User: One helical leucine sits at the heart of this site on a MoaD/ThiS family protein from Actinomycetes, and my nanobody gathers around it.

Target: MSKTVLMRYFAGIADTAGISQETVELSPDATVADLANTLSALHGEQFRLNLAVCALISSGRRLQDDDPLLDGAEIDALPPFAGG

Starting nanobody: QVQLVESGGGSVQAGGSLRLSCAASGRGFSTYNVAWFRQAPGKERENVAVILAEFGPRYYAESVKGRFTISRDNAKNTVYLQMNSLKPEDTAVYYCAAAGGGYGGLLDPDTYDYWGQGTQVTVSS

The predicted pose of the binder on its target:
Amino acid sequence: MSKTVLMRYFAGIADTAGISQETVELSPDATVADLANTLSALHGEQFRLNLAVCALISSGRRLQDDDPLLDGAEIDALPPFAGG
Amino acid sequence: QVQLVESGGGSVQAGGSLRLSCAASGRGFSTYNVAWFRQAPGKERENVAVILAEFGPRYYAESVKGRFTISRDNAKNTVYLQMNSLKPEDTAVYYCAAAGGGYGGLLDPDTYDYWGQGTQVTVSS
């Protein structure tokens, strides 16, 4: 009973991933941290570093590492806005 | 040290199915990340699917999502690729590859330490 998550990548993180969206299948008990680790394993070290500073947004809410993932979740990876 | 042998390739009409097997020799195969790649004539080798170590997460290239399923049976040291609803565009030599631990980039063929010999899949219209 795996769960499937749809990732959408925006701005520079899409460039690093080489794709603007993708799905991954994860264990039923996977957390947001598990998802980030899986995506980093797929895309490599530069992606991992870039993803670490992105906000992960699902249904208008910013996700935290310990949050469980819902089957069918759609998650946007948004790099920091350059307002700093 | 791991040796990989693919099997199950062949010719099939569009809409048909094939099941590829990647049998491994050597110890610790359950701890390897395994991927299927394919290469059509004149094209670069491209990722088809990945299954992370043990019974970890799975990934599928967009062109095969919903049609192909990657799975593993650690008791048999074997990874499978079930290919349904085959299209002429799926015609290629299919390779299985394994990467022991270390850093990621599992969609990049250069990450993989061990490769099978390849098995031809031909889909005619």

What holds them together?

Reply: Every structure and binding effect here is computed, not measured. Numbering runs sequentially along each chain. That leucine, target Leu42, meets binder Val50 and Tyr59 from CDR2, and Leu106 and Leu107 from CDR3. The binder's framework reaches target Thr23 and Glu25. The starting design is our baseline.

User: Binder Arg58, in CDR2, forms a backbone hydrogen bond and a salt bridge with target Glu25. Does Arg58 to Lys make the association less stable?

Reply: No, predicted stability is about the same. Lysine keeps the backbone bond and lies against Glu25 without the salt bridge, which therefore seems dispensable. The baseline stays.

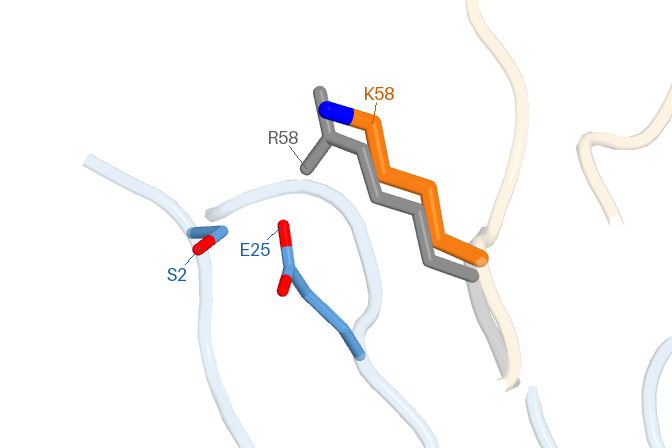
Arg58 to Lys near target Ser2 and Glu25, with the old side chain gray, the new one orange and target residues blue. Throughout, dashed lines are the polar contacts of just the one model drawn; the text counts only contacts that most of the models share.

User: How would binding shift if that same partner of Glu25 were swapped, Arg58 to Val?

Reply: It is predicted to weaken sharply, with no reliable placement of the binder. A short, branched hydrocarbon probably suits this acidic neighbor poorly.

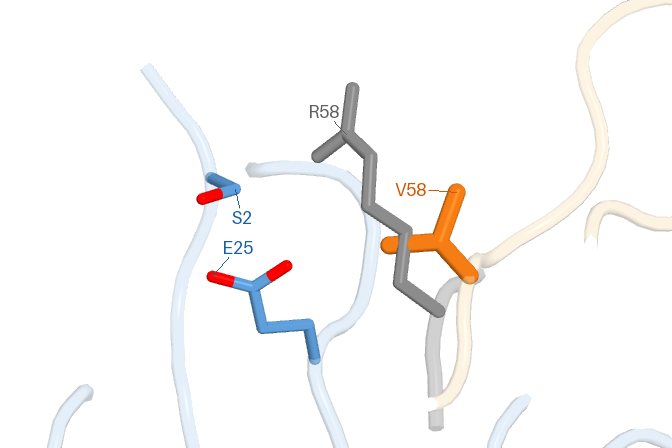
Arg58 to Val, with target Ser2 and Glu25.

User: Binder Tyr59 rests against target Glu22 and Leu42. Is Tyr59 to Glu a downgrade?

Reply: Yes, a large predicted downgrade, leaving the binding position uncertain. Glutamate would put negative charge beside Glu22 and remove a ring that covers Leu42.

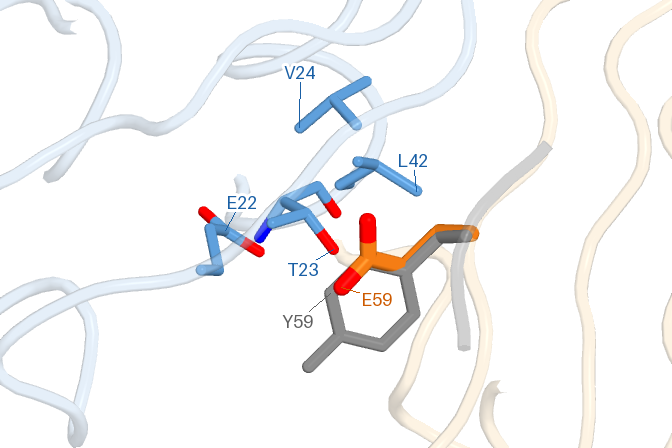
Tyr59 to Glu, with target Glu22, Thr23, Val24 and Leu42.

User: Binder Gly104, in CDR3, only grazes target Ala41 and Gly44. Does Gly104 to Val destabilize the association?

Reply: Yes, it becomes far less stable in the prediction. The binder docks differently, with valine against target Val32 and Leu56 and a backbone-mediated hydrogen bond to Asp65. Branching next to the backbone may disfavor the original loop shape.

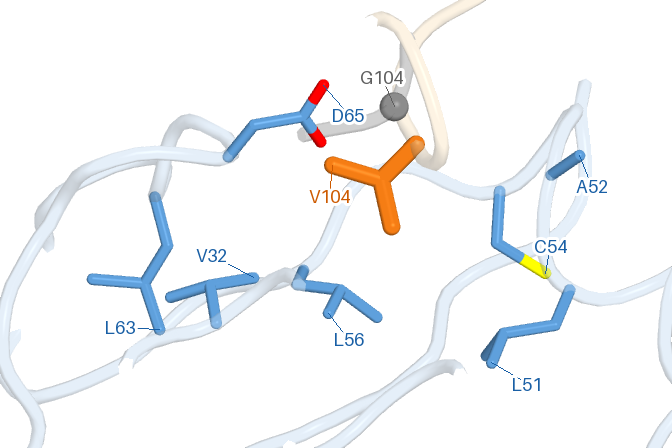
Gly104 to Val, with the old binder overlaid on the new pose near target Val32, Leu56 and Asp65.

User: Binder Leu107 touches target Leu42 and bonds to it backbone to backbone. How would binding shift with Leu107 to Ile?

Reply: It would likely weaken. Isoleucine keeps both interactions, but binder Lys65 loses its hydrogen bond to target Thr23. The altered branching may nudge the whole binder.

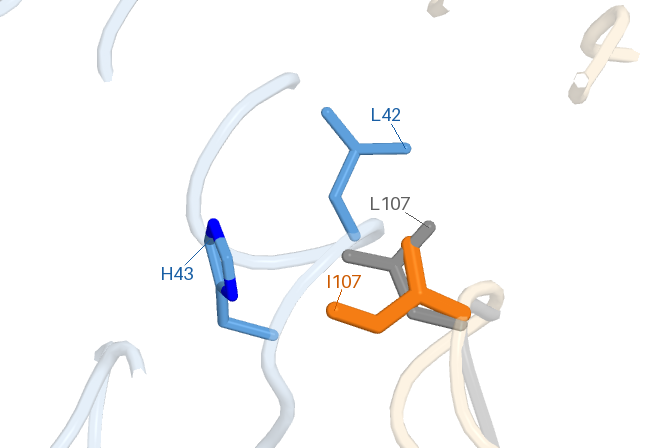
Leu107 to Ile, with target Leu42 and His43.

User: Back at the ring against target Glu22 and Leu42, should Tyr59 to Leu be considered a downgrade?

Reply: Yes, a steep one by prediction, with no dependable docking. Since leucine fares poorly as glutamate does, hydrophobicity alone seems insufficient; tyrosine's broad ring or its hydroxyl probably matters.

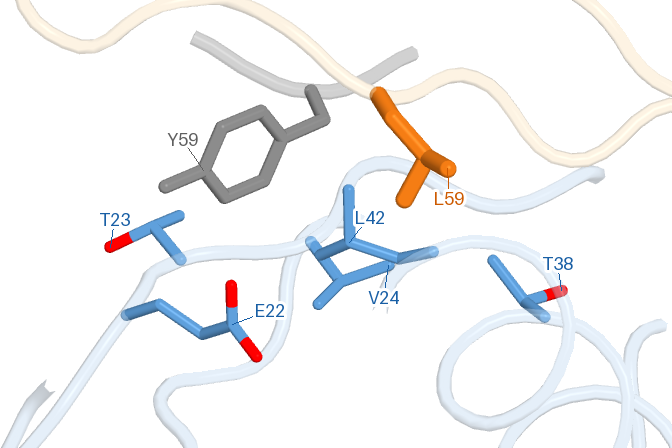
Tyr59 to Leu, with target Glu22, Val24, Thr38 and Leu42.

User: Binder Leu52, in CDR2, brushes target Thr38, Ala41 and Leu42. Does Leu52 to Trp make the complex less stable?

Reply: Yes, modelled stability falls. Tryptophan presses against those residues, but binder Val50 and Leu106 stop packing against Leu42. Its bulk apparently displaces its neighbors.

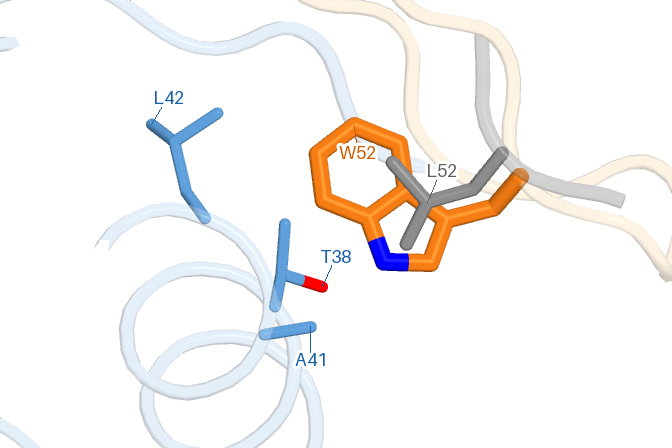
Leu52 to Trp, with target Thr38, Ala41 and Leu42.

User: Binder Pro57, in CDR2, sits against target Leu26 and Thr38. What would Pro57 to Thr do to binding?

Reply: It is expected to weaken greatly. Threonine touches the same residues, so the contacts do not explain the drop.

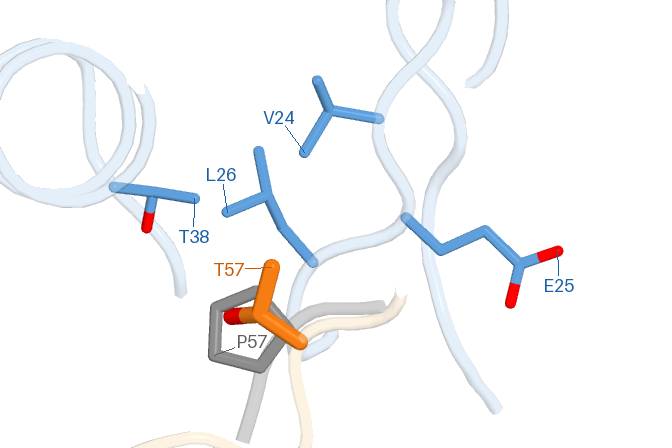
Pro57 to Thr, with target Val24, Glu25, Leu26 and Thr38.

User: At that spot by Leu26 and Thr38, is Pro57 to Val a step down?

Reply: Yes, a big predicted step down, and the binder finds no convincing position. Valine and threonine both branch beside the backbone, a shape that may fit badly here.

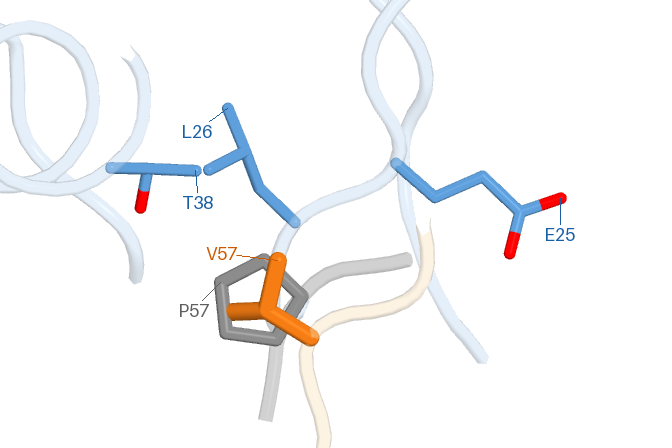
Pro57 to Val, with target Glu25, Leu26 and Thr38.

User: Binder Gly105, in CDR3, skims the target from Ala41 to Gly44. Does Gly105 to Asn reduce stability?

Reply: Yes, computed stability drops a long way. Asparagine meets target His43, while binder Leu107 loses its backbone bond to Leu42. The loop probably needs glycine's compactness or flexibility to hug the helix.

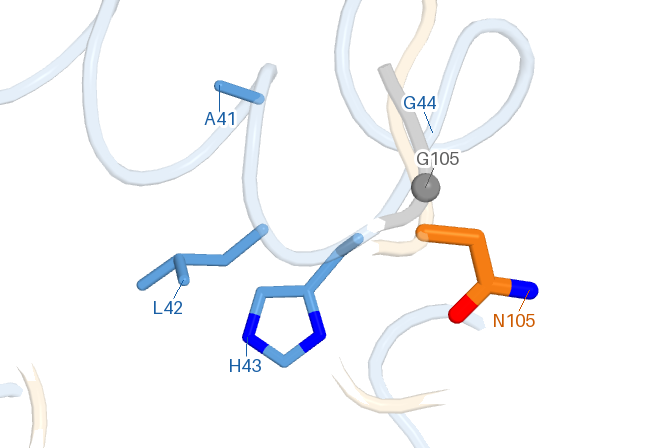
Gly105 to Asn, with target Ala41, Leu42, His43 and Gly44.

User: Returning to the salt bridge and backbone bond with target Glu25, how would binding respond to Arg58 to Leu?

Reply: It would probably weaken severely, and no trustworthy arrangement emerges. With lysine tolerated but neither valine nor leucine, this position seems to want a long, positively charged side chain.

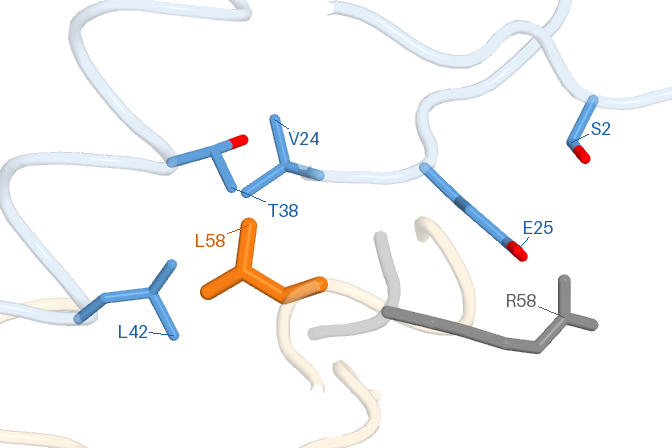
Arg58 to Leu, overlaid on the earlier pose near target Ser2, Val24 and Glu25.

User: Take the glycine grazing target Ala41 and Gly44 again. Is Gly104 to Gln a downgrade?

Reply: No, a predicted upgrade, and it becomes the baseline. Glutamine itself still makes only glancing contact. However, binder Tyr103 now hydrogen-bonds to target Asn37, leans on Ser40 and forms a backbone bond with Glu45. Glutamine, lacking valine's early branch, may settle the loop into a shape that presents Tyr103.

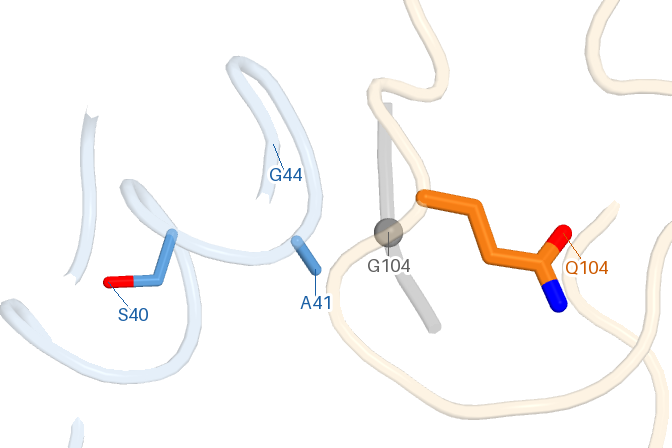
Gly104 to Gln, with target Ser40, Ala41 and Gly44.

User: Binder Phe55, in CDR2, has no lasting contact with the target. Does Phe55 to Tyr make association less stable?

Reply: No, predicted stability hardly changes. Tyrosine also stays clear of the target, so its hydroxyl seems to have nothing to offer. The baseline keeps Phe55.

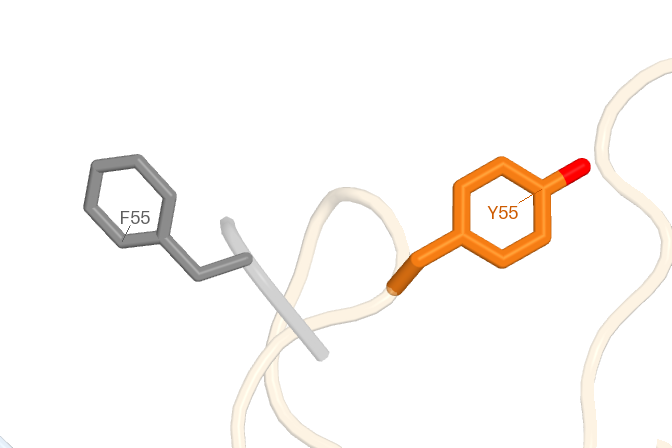
Phe55 to Tyr, with the old binder overlaid on the new pose and no target residue near enough to draw.

User: Binder Gly102, in CDR3, lightly touches target Ala41. How would binding shift with Gly102 to Asp?

Reply: It would likely weaken. Aspartate finds no steady partner, and binder Tyr103 loses its hold on target Asn37 and Ser40. Glycine's flexibility may be what lets that neighbor reach them.

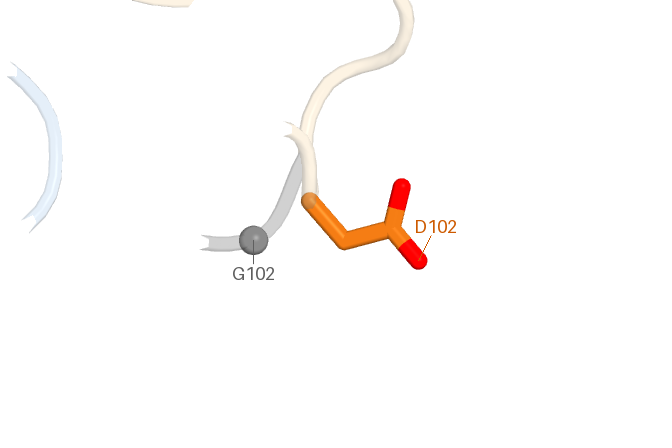
Gly102 to Asp, with no target residue near enough to draw.

User: In this baseline, binder Leu52 lies against target Thr38. Would Leu52 to Phe be a downgrade?

Reply: No, the prediction is essentially a lateral move. Phenylalanine also reaches target Ala41 and Leu42, and binder Tyr59 gains a hydrogen bond to Glu22, but Tyr103 loses its interactions with Asn37, Ser40 and Glu45. As with tryptophan, extra bulk seems to cost contacts elsewhere. Leu52 stays.

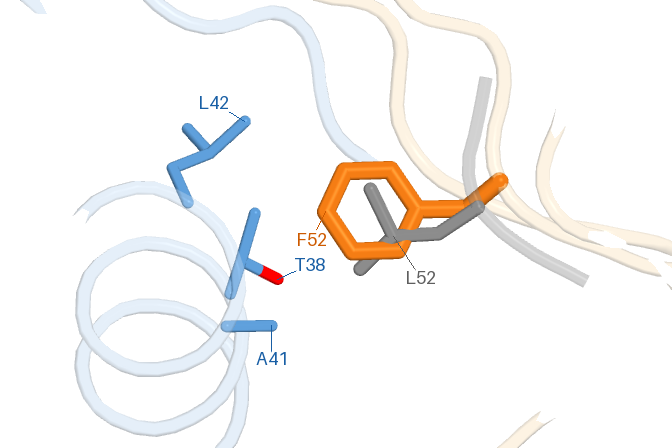
Leu52 to Phe, with target Thr38, Ala41 and Leu42.

User: Consider the proline against target Leu26 and Thr38 again. Does Pro57 to Ala destabilize the complex?

Reply: No, association becomes far more stable in the prediction, and this variant is the new baseline. Alanine keeps only the Thr38 contact, yet binder Phe55 now hydrogen-bonds through its backbone to target Ser27 and settles against Asp34. A small residue without proline's ring or the branching of threonine and valine plausibly lets CDR2 move closer.

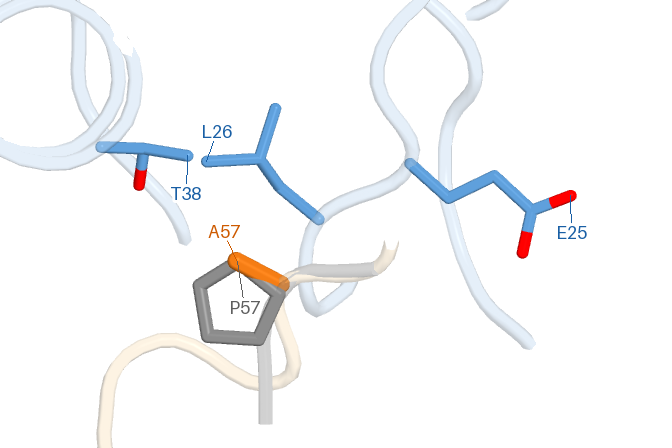
Pro57 to Ala, with target Glu25, Leu26 and Thr38.

User: Binder Phe55 now bonds to target Ser27 and rests against Asp34 and Asn37. How would binding shift with Phe55 to Tyr here?

Reply: It would probably not shift. Tyrosine keeps those interactions and adds a hydrogen bond to Asn37, perhaps merely replacing one with water. The baseline retains Phe55.

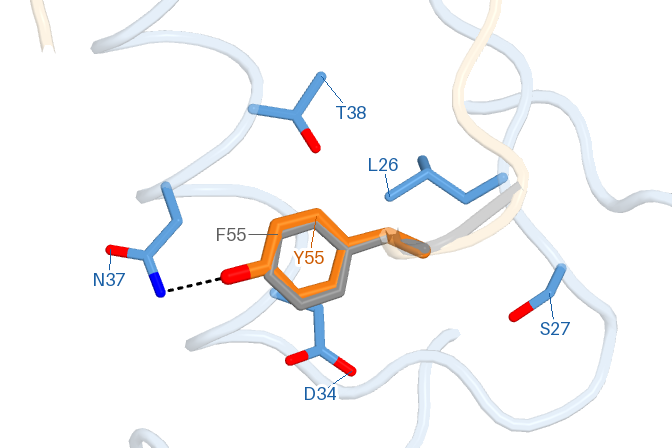
Phe55 to Tyr, with target Ser27, Asp34, Asn37 and Thr38.

User: Which design comes out best overall?

Reply: The one carrying Gly104 to Gln and Pro57 to Ala. It is predicted to bind far better than the start, with a confidently modelled interface.

Its sequence: QVQLVESGGGSVQAGGSLRLSCAASGRGFSTYNVAWFRQAPGKERENVAVILAEFGARYYAESVKGRFTISRDNAKNTVYLQMNSLKPEDTAVYYCAAAGGGYQGLLDPDTYDYWGQGTQVTVSS

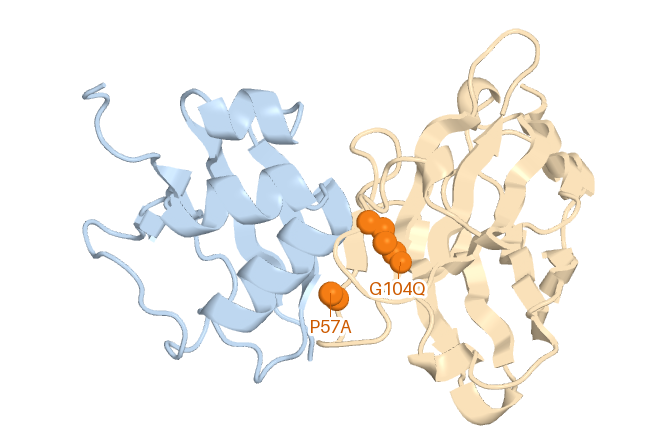
The final complex, with the target pale blue, the binder pale orange and the side chains that differ from the start as orange spheres.

User: So what does this target want from a binder?

Reply: The predictions favor a hydrophobic collar around target Leu42, made of binder Val50, Tyr59, Leu106 and Leu107, with CDR3 backbone bonds to target Ala41 and Leu42. Binder position 59 prefers tyrosine, and 107 prefers leucine to isoleucine. Opposite target Glu25, position 58 favors arginine or lysine, although the best design shows only the backbone bond there. Framework Lys65 adds a hydrogen bond to target Thr23.

They also favor swaps that appear to position a neighbor. Small Ala57 accompanies Phe55 reaching target Ser27 and Asp34, where tyrosine serves about equally. Gln104 accompanies Tyr103 reaching target Asn37, Ser40 and Glu45. Binder positions 102 and 105 are best left as glycine.

The predictions argue against valine or threonine at binder position 57, valine at 104, purely hydrophobic side chains at 58, glutamate or leucine at 59, and tryptophan's bulk at 52.